# Shaping a minibinder against a VOC domain-containing protein

The target is a VOC domain-containing protein.

Target sequence: MTLALRTATTILPVDDPDRARGFYAETLGLPHRGKAEDGSDLFGNADGPMLQLMPVKDGKHSEHTTLSFEVTDIERTVQDMESRGVRFQDYDLPDLKTDHHICSTEAEKCAWFMDTENNILCIHERLGTQAEYQL

Starting binder sequence: GLVRMNPDGSMSVRDLRKLLRQVRALLADFGSMMPEEDRRFAEDLRRFVERVLRRGGEMSRRERRRMRRFFARFVLLRADYIRNYLPRPPQ

Every structure and binding effect described here is a computed prediction, and none has been measured.

## The end of helix 3 and the N-terminal loop

What happens when R83→E reverses a charge on the binder's helix 3?

Result: The mutant ranks far lower than the starting design, our first baseline. R83 forms a salt bridge with target E108 and lies against S68, C122 and H124, while its backbone hydrogen-bonds to T65 and W112. With glutamate, the binder has no reliable predicted placement. A shorter, negative side chain probably fills this site poorly and repels E108.

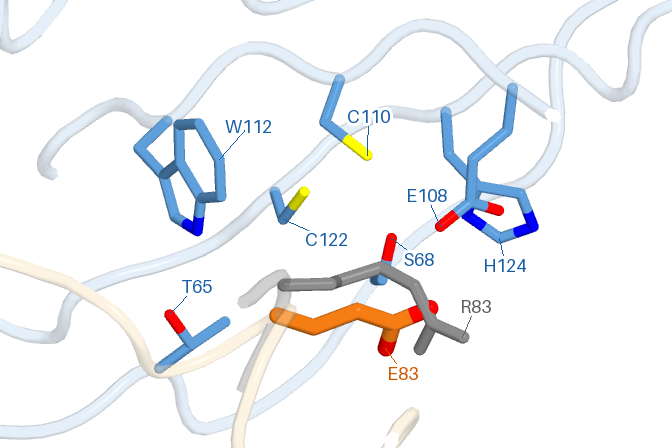
R83→E among target T65, S68, E108, C110, W112, C122 and H124, with the old side chain gray, the new one orange and target residues blue. These views use one predicted model apiece and draw its polar contacts as dashes; the discussion ignores those that don't recur across predictions.

How does L2→E fare in the binder's N-terminal loop?

Result: It ranks lower. Leucine rests on target T105 and E106, whereas glutamate keeps only the E106 contact. Elsewhere, binder A25 comes to touch target D95. The likely costs are the lost packing and a negative charge placed beside an acidic residue.

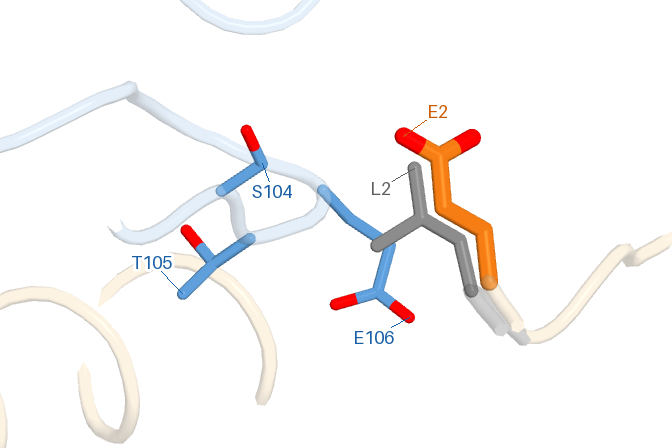
L2→E beside target S104, T105 and E106.

Does trimming the next loop residue with V3→A make a difference?

Result: This replacement also ranks below the baseline. Position 3 hydrogen-bonds to target E106 through its backbone, and alanine preserves that bond. Far along the chain, binder Y85 loses contact with target H64. The local contacts do not explain the drop, though a branched side chain may help steady the loop.

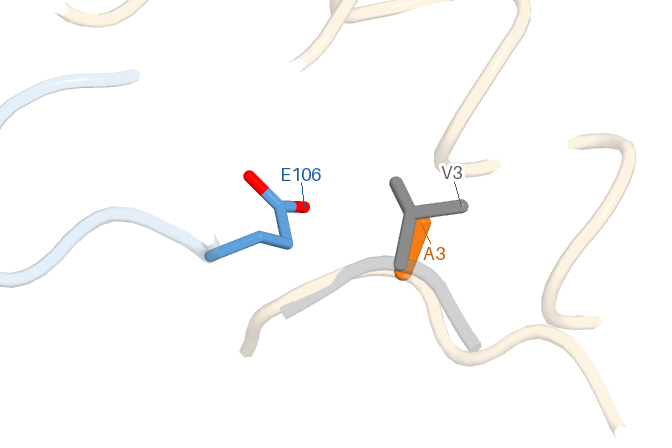
V3→A next to target E106.

What does N84→G do near the end of helix 3?

Result: The ranking falls. The backbone of N84 hydrogen-bonds to the backbone of target T65, but glycine only grazes H64 and T65. Binder Y85 loses target H64, although R83 gains a contact with C110. Glycine needs no side chain to make a backbone bond, so its flexibility is the more plausible problem.

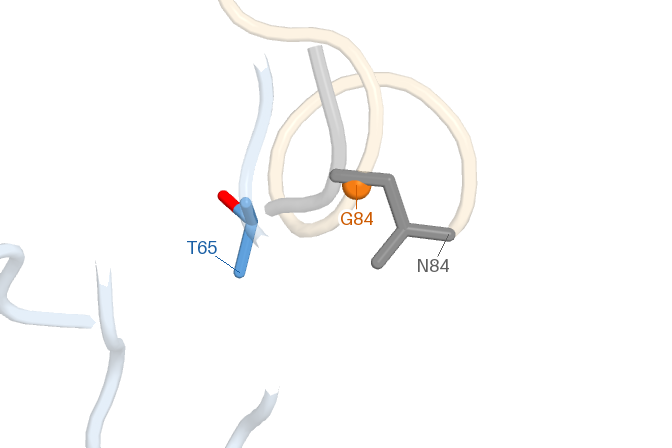
N84→G next to target T65.

What about P89→L, in the binder loop that follows helix 3?

Result: The mutant ranks higher and becomes the baseline. Proline has no lasting contact with the target, while leucine reaches target L93. Binder R83 also picks up target C110, and binder Q91 settles against target Y91. Pairing leucine with leucine probably buries more nonpolar surface, and removing the proline ring may let the tail adjust.

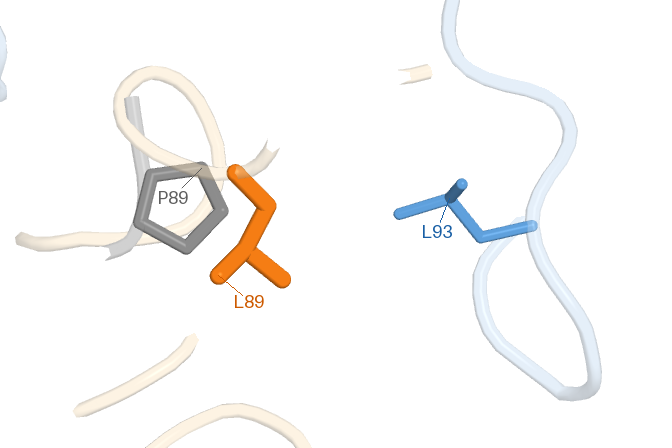
P89→L beside target L93.

With L89 carried forward, how does the binder respond to R83→Q?

Result: It ranks far lower. Arginine now spans target S68, E108, C110, C122 and H124, and with glutamine the prediction finds no dependable binding arrangement. Glutamine is neutral, so repulsion cannot account for both replacements at this position. The site appears to need arginine's reach, its positive charge, or both.

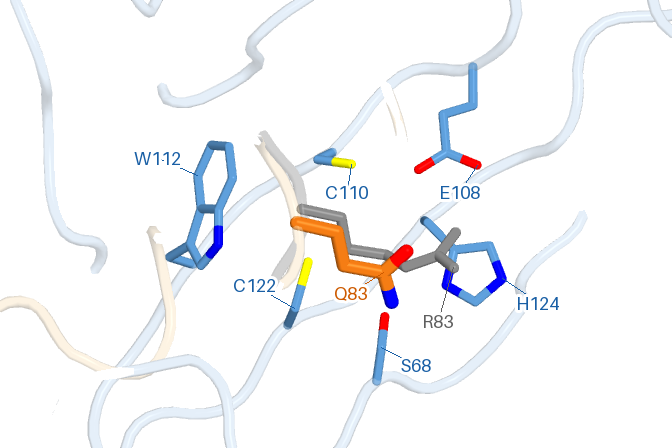
R83→Q, laid onto the earlier design's pose, with target S68, E108, C110, W112, C122 and H124.

## Along helix 3

What is the effect of adding a methylene group with V75→I?

Result: The mutant ranks far below the baseline. Valine sits against target E106 and Y133, but with isoleucine the complex can no longer be modelled with confidence. The replacement keeps the nonpolar, branched character, which suggests that this spot has little spare room.

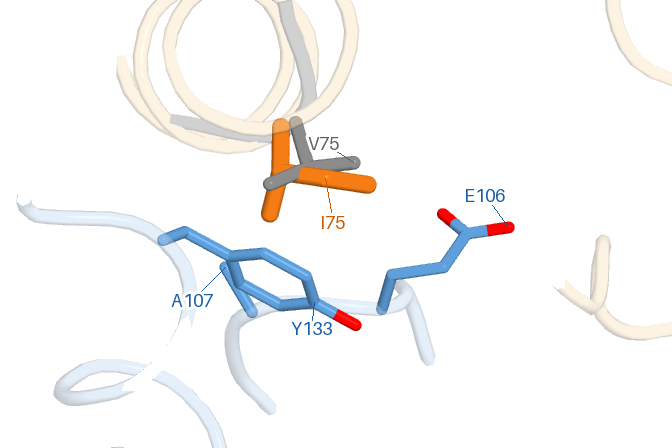
V75→I, laid onto the earlier design's pose, near target E106, A107 and Y133.

How does R69→Y, earlier in the same helix, compare?

Result: Here too the ranking is far lower. Neither the baseline's arginine nor the new tyrosine touches the target consistently, yet the binder shifts its position. Direct contacts offer no explanation. A residue can evidently influence the predicted complex without being a steady part of the interface.

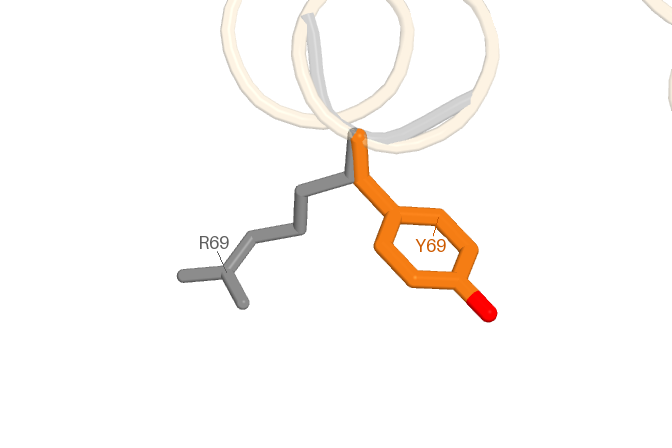
R69→Y, with the old binder laid onto the new pose and no target residue close enough to draw.

What happens when L86→F puts an aromatic ring near the end of the helix?

Result: It ranks lower. Leucine nestles among target Y91, L96 and W112. Phenylalanine keeps these partners and adds L93, but binder R83 loses its contact with target S68. The rigid ring may fit this hydrophobic patch less comfortably, so touching more of the target need not mean a better design.

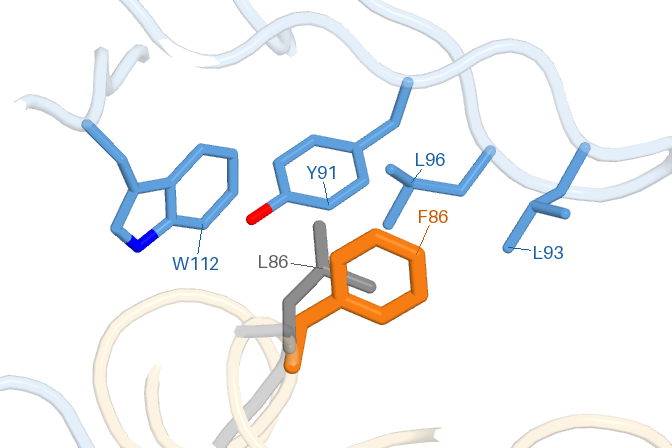
L86→F among target Y91, L93, L96 and W112.

And the same exchange in the middle of the helix, L76→F?

Result: The mutant ranks about level with the baseline, which keeps its leucine. L76 only brushes target A107 and Y133, while phenylalanine lies against A107 and Q130. This position seems to have room for a ring, but the extra packing brings no clear predicted benefit.

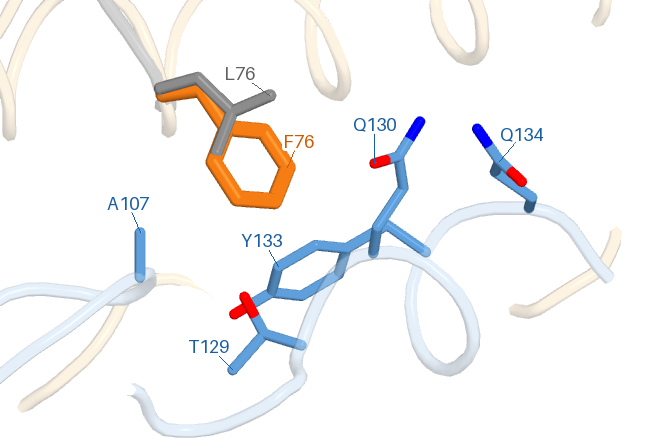
L76→F near target A107, T129, Q130, Y133 and Q134.

## Helix 1 and the contacts of helix 3

What does D29→Y do on the binder's helix 1?

Result: It ranks higher, and Y29 joins L89 in the baseline. Aspartate scarcely reaches target L96. Tyrosine rests on that leucine and hydrogen-bonds to the backbone of target P94. Binder L76 also gains target Q134, while R78 gives up a hydrogen bond to the backbone of target D95.

Tyrosine plausibly suits this loop because it offers a ring for the nonpolar side chain and a hydroxyl for the exposed backbone. Removing a negative charge from the vicinity of D95 may help too.

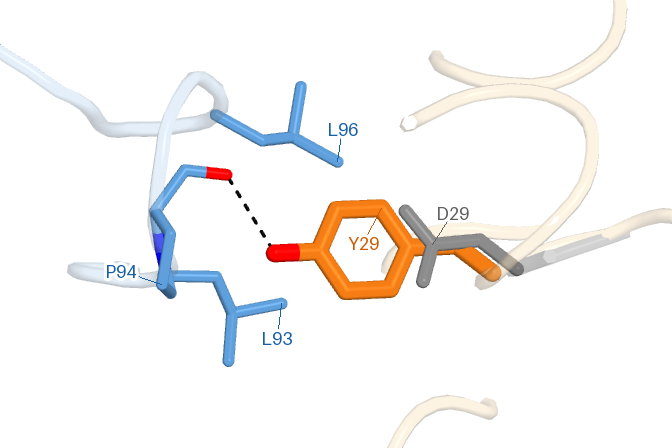
D29→Y beside target L93, P94 and L96.

Does A28→R, one residue earlier, change anything?

Result: The ranking is essentially unchanged, and the baseline stays. Neither alanine nor arginine makes a persistent target contact. A positive charge probably needs a partner within reach to be useful, and this one finds none on the target.

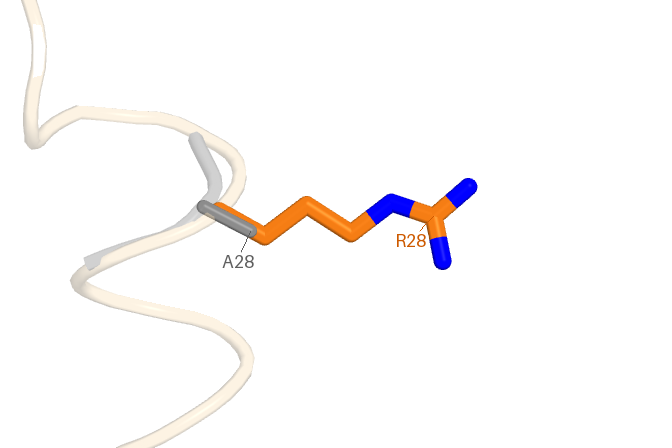
A28→R, with no target residue close enough to draw.

How does L86→F behave now that the binder carries Y29?

Result: Once again it ranks lower. The ring retains leucine's contacts with target Y91, L96 and W112, and this time adds both L93 and C103. The contacts alone do not explain the loss, but the same outcome on two baselines suggests that leucine's shape fits this patch better.

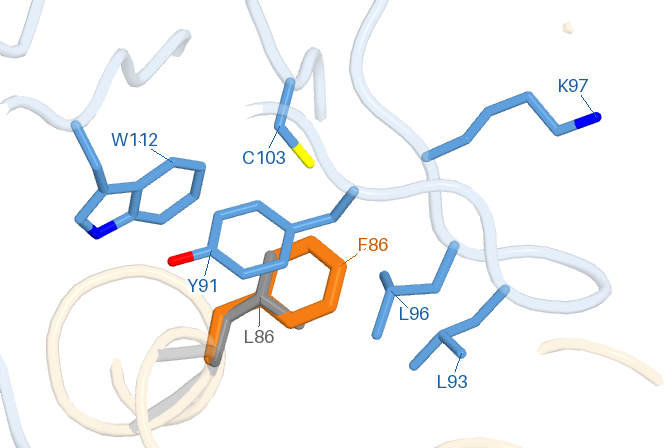
L86→F among target Y91, L93, L96, K97, C103 and W112.

What happens when L76→R brings a charge to the middle of helix 3?

Result: The two designs rank about the same, so L76 remains. In this baseline, leucine leans on target Y133 and Q134. Arginine instead forms a salt bridge with target E108, while coming close to the positively charged R126. Binder V75 loses target Y133, and R83 no longer packs against E108 and C122. The gains and losses may cancel. Together with the phenylalanine mutant, this points to a tolerant position.

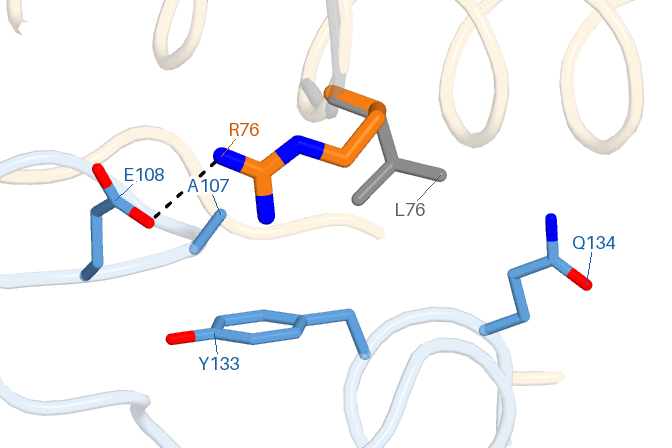
L76→R near target A107, E108, Y133 and Q134.

What about the opposite exchange nearby, R78→L?

Result: The mutant ranks far lower. R78 forms a salt bridge with target E106, whereas leucine contacts L93 and P94. Other links go as well: binder L2 with target T105, the salt bridge from R21 to target D95, and the hydrogen bond from Q22 to target E106. R78 seems to hold a wider network in place, and the new hydrophobic contacts do not make up for it.

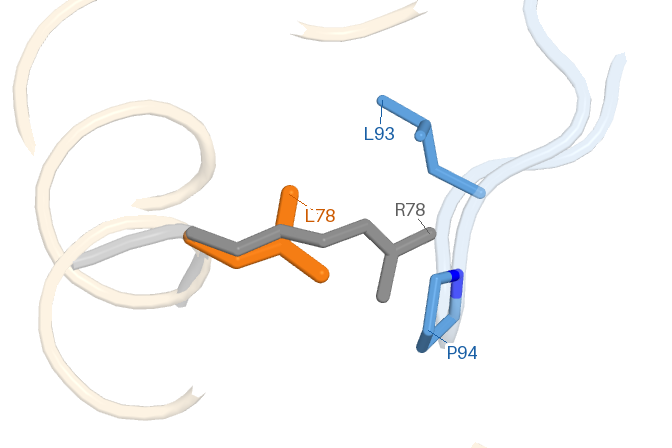
R78→L, with the old binder laid onto the new pose, beside target L93 and P94.

## Around the target's E106 and T65

How does V3→I fare in the binder's N-terminal loop?

Result: It ranks on a par with the baseline and is not carried forward. The backbone hydrogen bond to target E106 persists, although binder Q22 loses its own bond to E106 and L76 loses target Q134. Alanine ranks lower here while isoleucine holds level, which fits a modest need for bulk or branching.

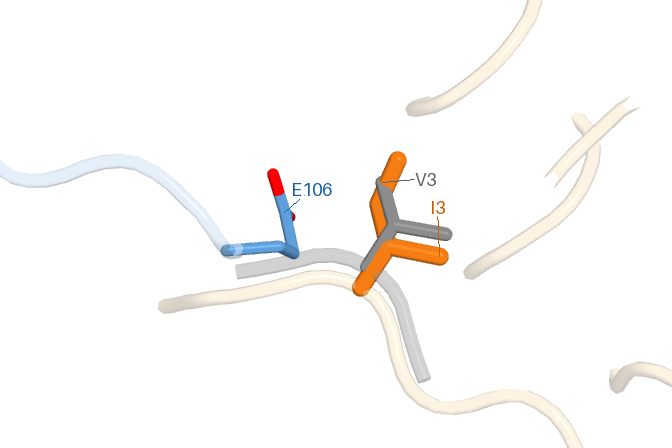
V3→I next to target E106.

What follows from P87→A at the end of helix 3?

Result: The ranking drops. Proline lies against target W112 and I120, and alanine keeps only I120. Binder R88 also loses its backbone hydrogen bond to the backbone of target E63. The proline ring probably does two jobs, covering the tryptophan and setting the direction of the chain that follows.

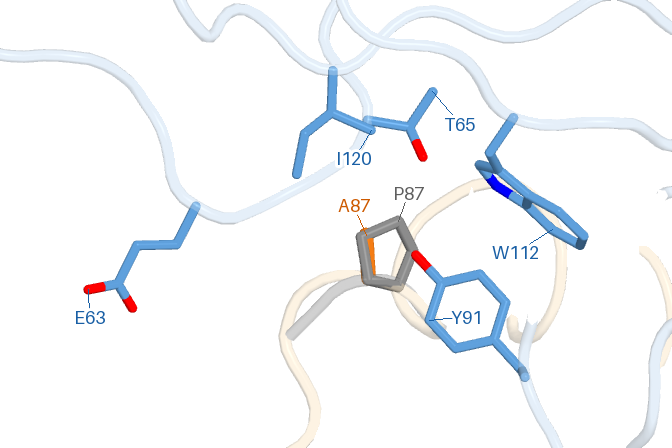
P87→A among target E63, T65, Y91, W112 and I120.

What is the effect of Q22→R on helix 1?

Result: The ranking hardly moves, and the baseline keeps Q22. Glutamine's hydrogen bond to target E106 becomes a salt bridge. Binder R78 regains its bond to the backbone of target D95, while L76 loses target Y133. E106 already pairs with R78 in the baseline, so another positive partner may add little.

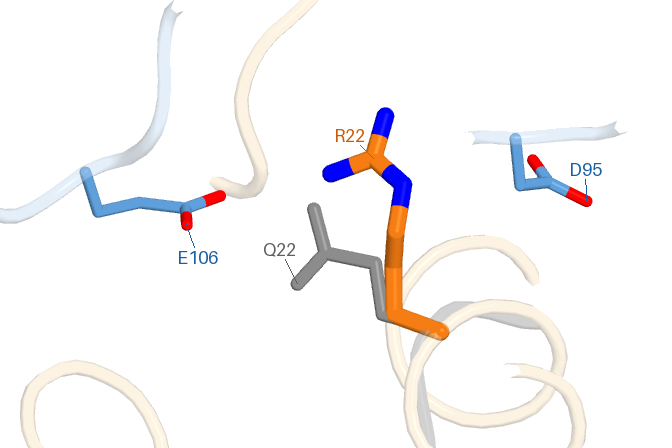
Q22→R near target D95 and E106.

How does the binder take N84→P, near the end of helix 3?

Result: This mutant ranks far lower. N84 makes a backbone hydrogen bond with target T65, and with proline there is no trustworthy predicted complex. Proline lacks an amide hydrogen and restricts the chain, whereas glycine loosens it. That both rank lower suggests this position depends on a particular backbone geometry.

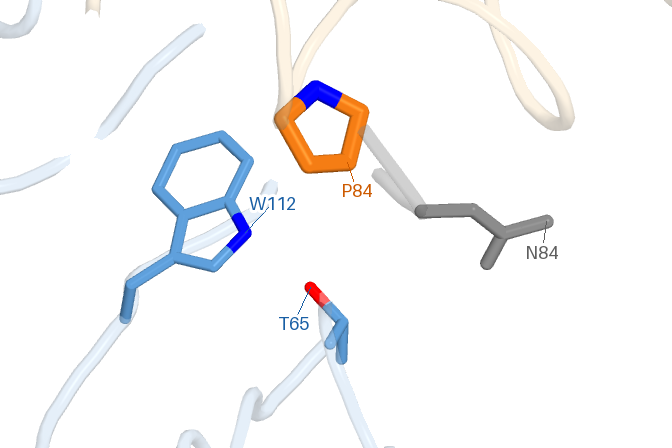
N84→P, laid onto the earlier design's pose, near target T65 and W112.

## What this target wants from a binder

The best design carries D29→Y/P89→L. It ranks far higher than the starting design, and its interface is predicted with confidence.

Final binder sequence: GLVRMNPDGSMSVRDLRKLLRQVRALLAYFGSMMPEEDRRFAEDLRRFVERVLRRGGEMSRRERRRMRRFFARFVLLRADYIRNYLPRLPQ

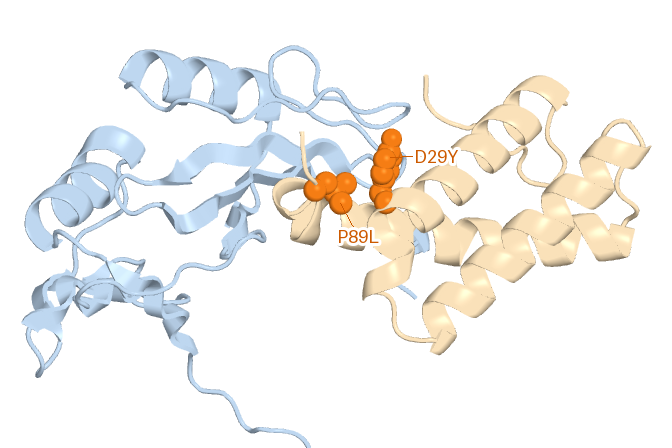
The whole final complex, with the target pale blue, the binder pale orange and the side chains that differ from the start as orange spheres.

The predictions favor arginines on helix 3 that meet the target's glutamates: binder R83 for E108 and binder R78 for E106. Binder R21 also pairs with target D95, though that position is untested. Further arginines at binder positions 22, 28 or 76 bring no clear gain.

They also favor nonpolar side chains of well-matched size. Binder L86 and P87 cover the patch around target W112, V75 fits against E106 and Y133, and L2 rests on T105 and E106. Both improvements reach the target loop from L93 to L96, with leucine at binder position 89 and tyrosine at 29. Binder N84 supplies a backbone link to target T65, and position 3 accepts valine or isoleucine.

On the binder, the predictions argue against replacing R78 or R83, enlarging V75 or L86, shrinking V3 or P87, and placing glutamate at position 2 or glycine or proline at 84. R69 is also best kept, although its contacts do not show why.